The binder covers a largely greasy, helical patch on a bacterial type 11 methyltransferase. Leucine, valine and aromatic side chains line the patch, with lysines and arginines at its rim and polar loops alongside. The binder is a 71-residue minibinder, two helices joined by a loop. Every structure and outcome here is computed, with no assay behind it.

Target sequence: MSNTVSAATLYDRTYFDYQREMGVFGGWANGPFFQPYIKPSDKVIDFGCGGGYLLKQLTCGEKMGIEINDQARLVATHNGIQTVSSAHDIADNWADVIISSHALEHTSRPLDEITLLKDKLRPGGLIVFIVPSEGASNAFNPKNPDHHLYTWSPMCLGNLFHQAGFSVVSAKALIHRWPPLYKFIAKFGRGVFDLSCRLYGFLRIPQYVQSRVVAQK

Starting binder: MKGLSKEEKKKLEMIAIALFMFGAIIVGLPFDLKHGASSPENYTEEMKATLDGYEEEFEAIFDKEMEAIES

Computed backbone of the complex, before any changes:
């Protein structure tokens, strides 16, 4: 079933608007988890940058996204974010800070990935990763839309970065999860939104939490 | 109840915001548990459509309550 030109045009515009809205919201929501580690003059890499919406939210010097998906890189370019498909294409010691949000769990060789990223970070630079930590009660379900290959408790996430040769500053749970009706809640502003996410995150601890690692080269 | 002060109206609005925040959490929790998605960003189109309906209901009811407080 193909749409008419008129219907196809409306679908494409509506679809693009929806993806932009979700990306803008996500960048707004998640930016505060990374901004405290980033100075205004810092060069920042986002590993798994998607459409570039998190990087777009950040106040920093230069921004570089790593994203394997061609379609996502096109969106990131539209957002004014320079991207590469591999960390290999970035000069060693380029970044002051490397961030990532919900990307490492999709990689086939996460230790190799963060080891390569370490080469792109200046000596003394910071790496800040946030990843899901899924509880043992989550049985395999092929309909689950996340398709994660890995999950890390804070302990394991810290061990991973330590094994890669970083000095781990902290590796802790981040108790913050968007309630399903987050769009309605967010209308009441940052404070109400974050409160609801902390409350909801606490309610979901048996099945889900986020792990955040902060490490130094 | 005519002539609510500006301060009384603000208190009612804050109470309404709190009640609707908790209500939204309560309504959304069973959905999240049933469908097993780890993040709302990853919901399927069917899941999004169902939640959009709930969002519309919450917005309509909240707006009506705000009108009542202001009148």
């Amino acid at each position: 079933m193909s749409n008419t030109v008129s219907a196809a045009t409306l679908y494409d515009r509506t679809y693009f608007d929806y993806q932009r809205e979700m990306g803008v919201f996500g960048g707004w929501a998640n930016g505060p988890f990374f901004q405290p580690y980033i100075k205004p003059s810092d060069k920042v890499i986002d590993f798994g940058c998607g459409g570039g919406y998190l990087l777009k939210q950040l106040t920093c010097g230069e921004k570089m996204g790593i994203e394997i998906n061609d379609q996502a890189r096109l969106v990131a370019t539209h957002n004014g974010i320079q991207t590469v498909s591999s960390a290999h294409d970035i000069a060693d010691n380029w970044a002051d800070v490397i961030i990532s949000s919900h990307a490492l769990e999709h990689t086939s060789r996460p230790l190799d990935e963060i080891t390569l990223l370490k080469d792109k970070l200046r000596p003394g630079g910071l790496i800040v990763f946030i990843v899901p930590s899924e509880g043992a009660s989550n049985a395999f379900n092929p309909k689950n839309p996340d398709h994660h290959l890995y999950t890390w408790s804070p302990m394991c996430l810290g061990n991973l970065f330590h094994q890669a040769g970083f000095s781990v500053v902290s590796a802790k749970a981040l108790i913050h999860r968007w309630p399903p009706l987050y769009k309605f809640i967010a209308k009441f502003g940052r404070g109400v939104f974050d409160l609801s996410c902390r409350l909801y995150g606490f309610l979901r601890i048996p099945q889900y939490v986020q792990s955040r690692v902060v490490a130094q080269k | 109840m005519k002539g609510l002060s500006k301060e009384e109206k603000k208190k009612l609005e804050m109470i309404a915001i709190a009640l609707f925040m908790f209500g939204a959490i309560i309504v959304g929790l069973p959905f999240d548990l049933k469908h097993g998605a780890s993040s709302p960003e990853n919901y399927t189109e069917e899941m999004k459509a169902t939640l959009d309906g709930y969002e519309e209901e919450f917005e309509a009811i909240f707006d009506k309550e705000m009108e009542a407080i202001e009148s």

Each mutant is built on the best design so far, called the reference, and compared with it. Mutated residues are always the binder's, and the partners they touch are the target's.

We begin with L29F and E41S. Leu29, in the first helix, rests on the target's Tyr200, while Glu41, in the loop, lies against Met22 and Trp178. Predicted affinity is greatly reduced. The mutant has no reliable placement on the target, so we cannot tell whether added bulk or lost loop packing is responsible.

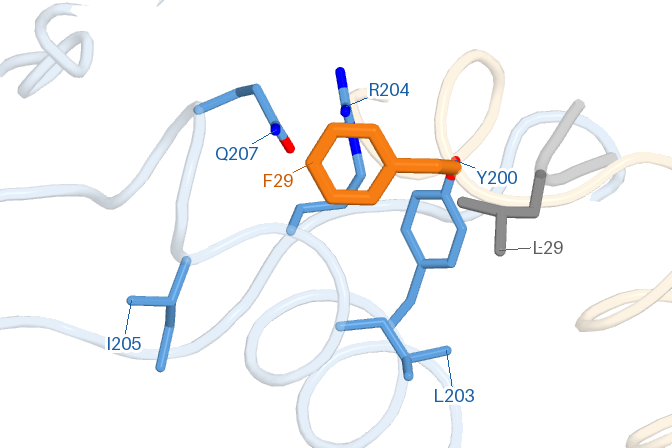
L29F near target Tyr200, Leu203 and Arg204, laid onto the reference pose, with the old side chain gray, the new one orange and target residues blue. Here and below, any dashes link polar atoms that lie close in one sampled model; only those that persist from model to model count as bonds in the text.

Next come Y43F and E55L. Tyr43 only grazes Pro180, whereas Glu55, in the second helix, packs against Leu181, Lys183 and Phe184 and hydrogen-bonds to the backbone of the latter two. Per the model, the pair probably impairs recognition severely. No dependable complex emerges. Both mutations remove hydrogen-bonding groups, and either loss could matter.

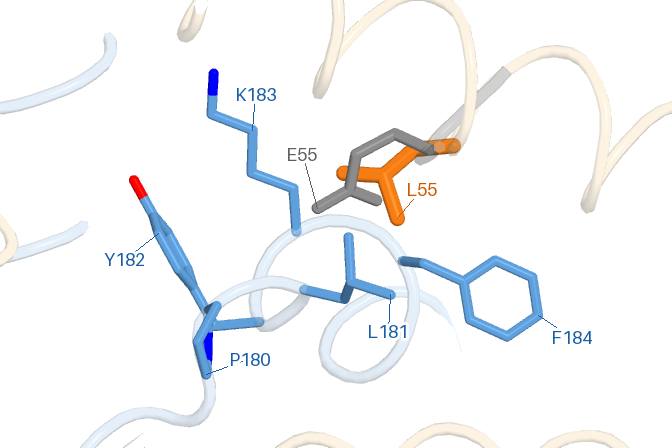
E55L beside target Leu181, Lys183 and Phe184, laid onto the reference pose.

F22A and K48N alter residues that lean on Leu199 and Tyr18, respectively. Modelled binding drops sharply. Asn48 keeps touching Tyr18 and adds a hydrogen bond, but Ala22 has no lasting partner, and neighboring first-helix residues lose packing. Removing the ring may loosen that helix.

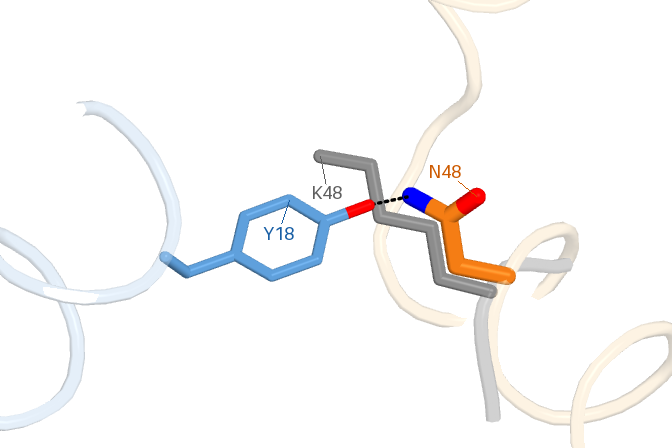
K48N with target Tyr18.

N42W and F58H replace an asparagine hydrogen-bonded to Asp146 and a phenylalanine lying against Leu181 and Phe184. The computed verdict is strongly destabilizing for binding. The binder finds no convincing position. Tryptophan may crowd the polar loop, or histidine may be too polar for the greasy patch.

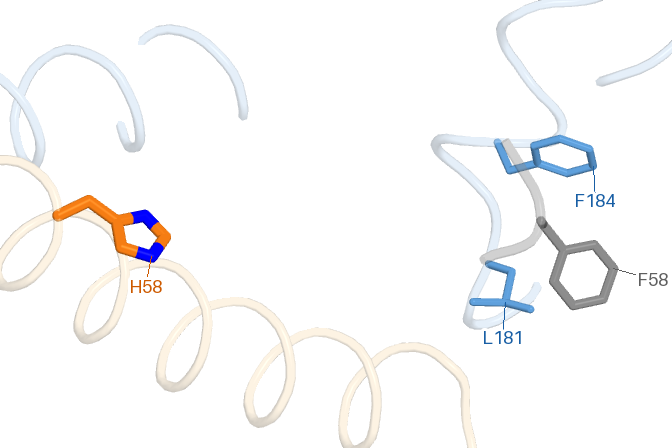
F58H by target Leu181 and Phe184, laid onto the reference pose.

Now consider A24I with E59Y. Ala24 nestles among Leu181, Phe184 and Ile185, and Glu59 touches Phe184 and forms a salt bridge with Lys187. By the model's reckoning, this is a much weaker binder than the reference. Ile24 merely brushes Pro180, Tyr59 keeps Phe184 without the salt bridge, and the binder's Phe20 and Met21 lose contacts. Isoleucine may wedge the helix away where alanine lets it sit close.

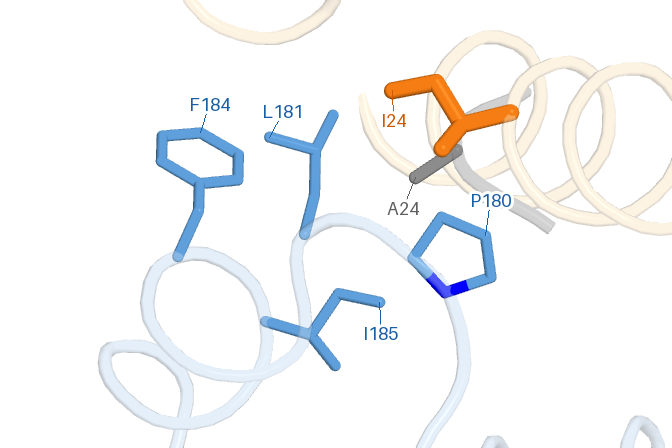
A24I among target Pro180, Leu181, Phe184 and Ile185.

E41D and E55Q revisit the glutamate on Met22 and Trp178 and the one gripping the Lys183–Phe184 backbone. Predicted engagement of the target is about unchanged, and the reference stays. Asp41 skims Gln19 and Met22, while Gln55 still packs against Lys183 and Phe184. With this pair tolerated, neither the full length at 41 nor the charge at 55 seems essential here.

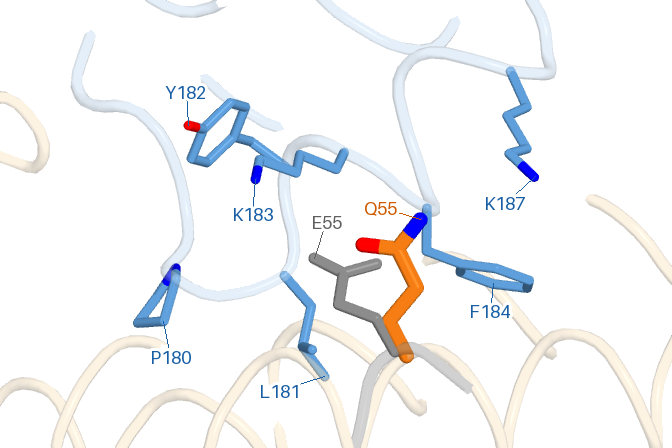
E55Q beside target Leu181, Lys183, Phe184 and Lys187.

Another mutant combines I17Y, M21W, K48V and F58V. Ile17 touches Phe188 and Val192; Met21 touches Val192, Leu195 and Ser196; Lys48 meets Tyr18; and Phe58 covers Leu181 and Phe184. Expected affinity falls a long way. The valines keep their partners and both new aromatics hydrogen-bond to Ser196, but the binder shifts, and its Phe22 and Ala24 lose packing. The larger rings plausibly displace the first helix.

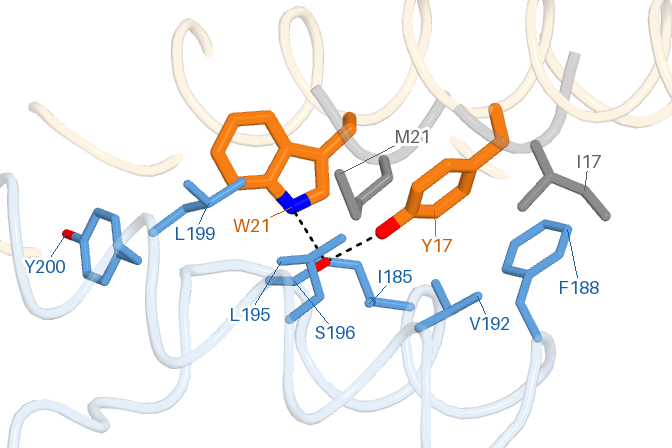
M21W and I17Y facing target Phe188, Val192, Ser196 and Leu199.

M21A and L51E change the methionine spanning Val192, Leu195 and Ser196 and a leucine resting on Pro180. The model suggests that recognition is badly impaired. It cannot settle on a bound arrangement. Losing nonpolar bulk and putting a charge against proline are both plausible costs.

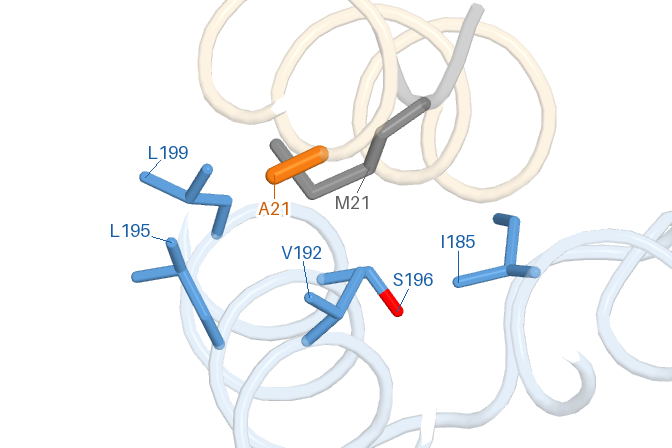
M21A facing target Val192, Leu195 and Ser196, laid onto the reference pose.

Then come A16L and S38K. Ala16 has no regular partner, while Ser38 hydrogen-bonds to Asp146 and Arg177 and touches Tyr208. Modelled binding rises, and this mutant becomes the reference, carrying both mutations forward. Neither new side chain holds a contact. The binder's Phe31 gains Pro180, and its Pro40 gains Met22 and a backbone hydrogen bond to Tyr18, though other contacts disappear. The benefit may be indirect, perhaps a resettling of the loop.

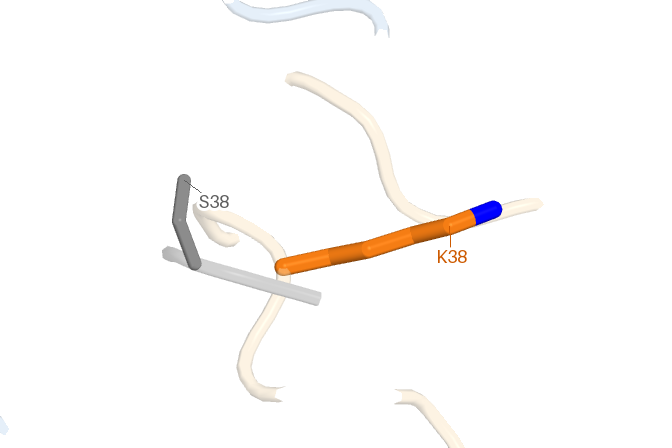
S38K, with the previous binder laid onto the new pose and no target residue near enough to draw.

D32P, L33Q, E55M and F62Y arrive together. Asp32 forms salt bridges with Arg177 and Arg204, packs against Pro180 and hydrogen-bonds to Tyr200. Leu33 grazes Arg204, Glu55 lies on Leu181 and Lys183, and Phe62 meets Phe188. The set is predicted to destabilize binding heavily. No credible complex remains. Proline is a natural suspect, since it erases the charge and disrupts helices, but it is not tested alone.

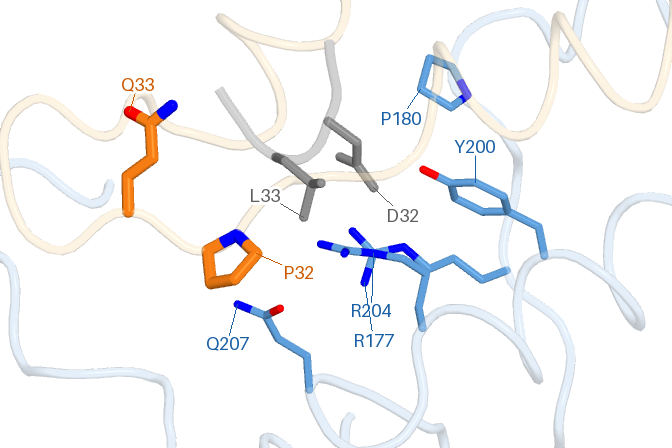
D32P and L33Q near target Arg177, Tyr200 and Arg204, laid onto the reference pose.

Take P30E, S39G, N42H and E70R. Pro30 and Glu70 have no consistent target contact, Ser39 brushes Asp146, and Asn42 touches Pro145 and hydrogen-bonds to Asp146. The model reckons this a stronger binder, so all four mutations enter the reference. His42 keeps that hydrogen bond and packs against both Pro145 and Asp146, Gly39 skims Arg177, and Glu30 and Arg70 remain unengaged. Histidine may suit this polar spot, and replacing proline may steady the first helix, but the credit cannot be divided. The gain comes despite the binder's Asp32 losing its Arg177 salt bridge and its Glu41 approaching the like-charged Asp146.

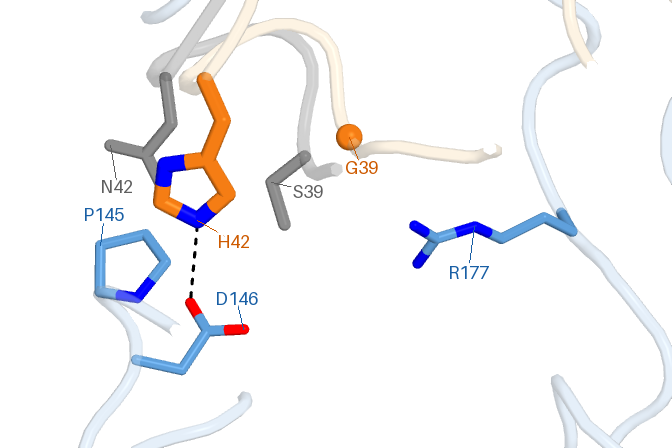
N42H and S39G near target Pro145, Asp146 and Arg177.

K38E and E55D change a lysine that just reaches Arg177 and a glutamate that now packs against Phe184 and pairs with Lys187. The computed result is a large loss of engagement. Glu38 makes a backbone hydrogen bond to Arg177, and Asp55 bonds to the backbone of Phe184 but gives up the salt bridge. Aspartate may be too short here, though the charge reversal could also contribute.

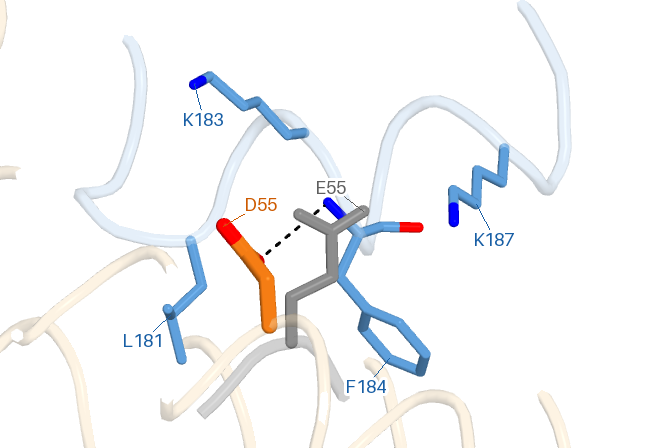
E55D beside target Lys183, Phe184 and Lys187.

In I17L with A37R, the original isoleucine sits on Phe188 and Val192, and the alanine lightly touches Arg204. Predicted affinity is much lower. Leu17 retains both partners, while Arg37 hydrogen-bonds to Gln207 but presses against Arg204. Repulsion between the arginines is a likely contributor.

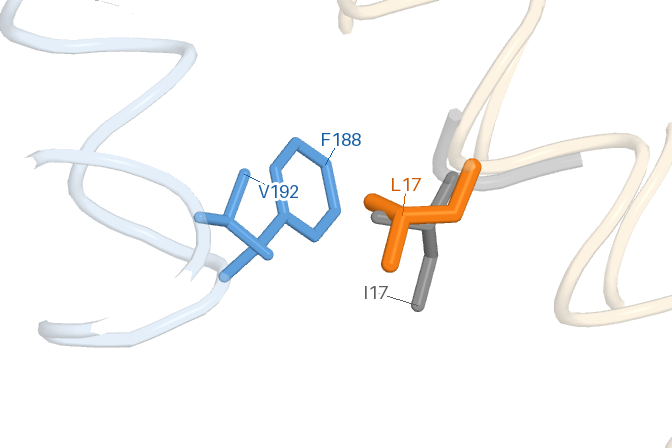
I17L against target Phe188 and Val192.

Y43L and F58Y replace a tyrosine skimming Tyr18 and Pro180 and a phenylalanine resting on Phe184. Per the model, recognition probably suffers greatly. Tyr58 still meets Phe184, but Leu43 loses touch and the binder moves, separating its Ile17 from Val192. The small local changes explain little; Tyr43 might help shape the loop.

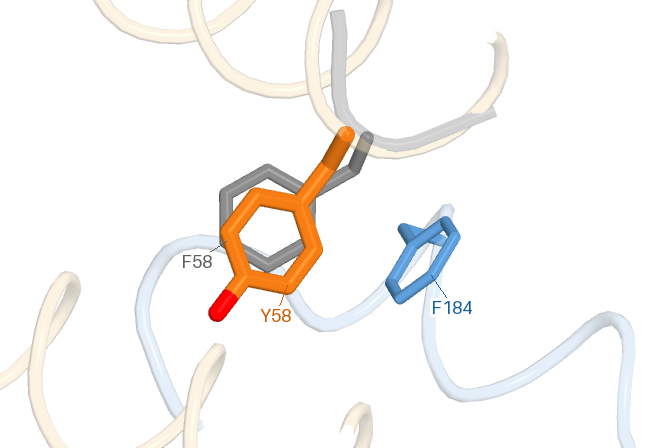
F58Y against target Phe184.

Now F31L, A37V, Y43F and L51A are combined. Phe31 packs against Pro180, and Leu51 against Pro180 and Leu181. Ala37 grazes Arg204, and Tyr43 grazes Tyr18 and Pro180. Computed binding drops steeply. The binder has no well-defined placement, possibly because several side chains around Pro180 shrink at once.

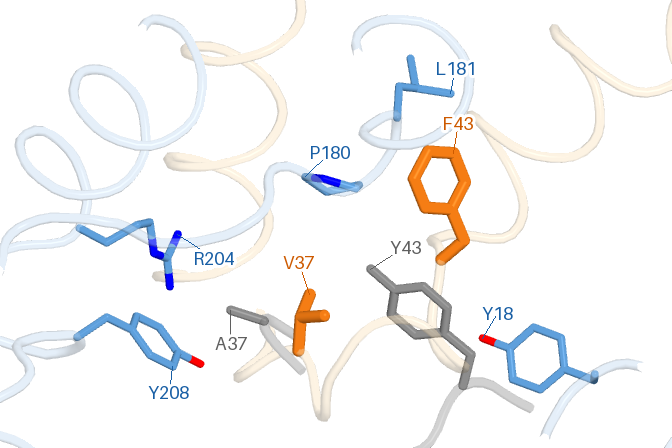
Y43F and A37V near target Tyr18, Pro180 and Arg204, laid onto the reference pose.

D32E and L51F enlarge the aspartate hydrogen-bonded to Tyr200 and the leucine covering Pro180 and Leu181. The modelled verdict is destabilizing for binding. Glu32 keeps the hydrogen bond and adds packing and a salt bridge with Arg204, while Phe51 keeps both partners. However, the binder's Val27, Leu29 and Phe31 lose their hold on Leu181, Tyr200 and Pro180, respectively. The extra bulk may cost more packing than the salt bridge repays.

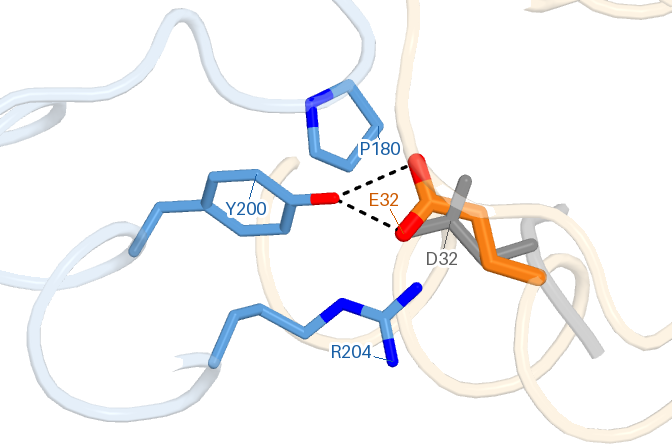
D32E with target Pro180, Tyr200 and Arg204.

M21W, I25T, A37V and L51Y form another mutant. Met21 contacts Val192, Leu195 and Ser196; Ile25 contacts Ser196 and Leu199; Ala37 brushes Arg204; and Leu51 covers Pro180 and Leu181. By the model's reckoning, it binds far more weakly than the reference. No trustworthy complex forms, perhaps because bulky rings and a polar threonine spoil a close nonpolar fit.

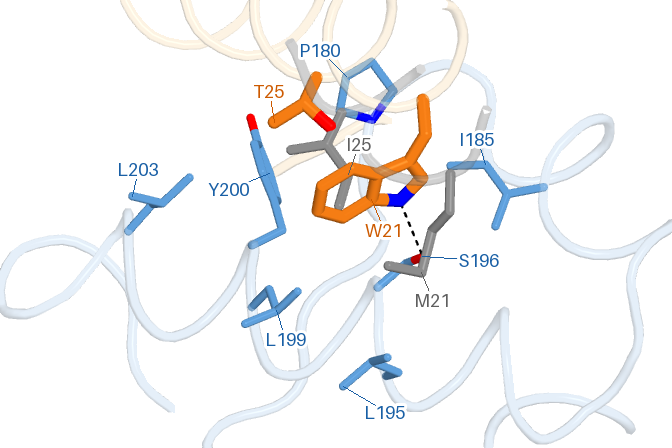
M21W and I25T facing target Leu195, Ser196 and Leu199, laid onto the reference pose.

The best design overall carries A16L, P30E, S38K, S39G, N42H and E70R. It is predicted to bind far better than the start, with a confidently modelled interface.

Final binder: MKGLSKEEKKKLEMILIALFMFGAIIVGLEFDLKHGAKGPEHYTEEMKATLDGYEEEFEAIFDKEMEAIRS

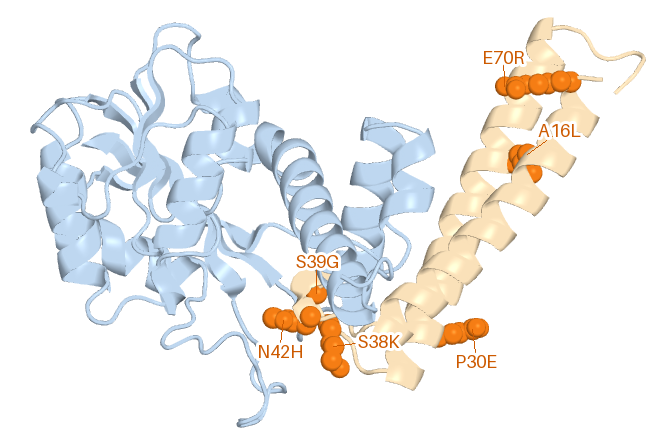
The final complex, target pale blue and binder pale orange, with side chains that differ from the start as orange spheres.

The predictions favor keeping the nonpolar core intact, although every mutant combines mutations, so single-position preferences are inferences. On the binder's first helix, Ile17, Met21, Phe22 and Ile25 cover the target from Phe188 to Leu199, Leu29 meets Tyr200, and a small Ala24 fits against Leu181, Phe184 and Ile185. The binder's Phe31 and Leu51 cover Pro180, Val27 and Tyr54 meet Leu181, Phe20 and Phe58 meet Phe184, and Phe62 meets Phe188.

At the rim, the predictions favor polar side chains of suitable length: binder Asp32 for Tyr200, Asp52 for Lys183, and Glu55 and Glu59 for Lys187, with glutamine tolerated at 55 in an earlier design. The binder's loop does well with Pro40 against Tyr18, Met22 and Trp178, a compact hydrogen-bonding residue such as His42 at Asp146, and Tyr43 retained. The predictions argue against enlarging, trimming or adding polarity to core side chains, placing proline at 32, or setting a positive charge beside the target's Arg204. In these models, a new hydrogen bond or salt bridge does not rescue a mutant that loses the surrounding packing.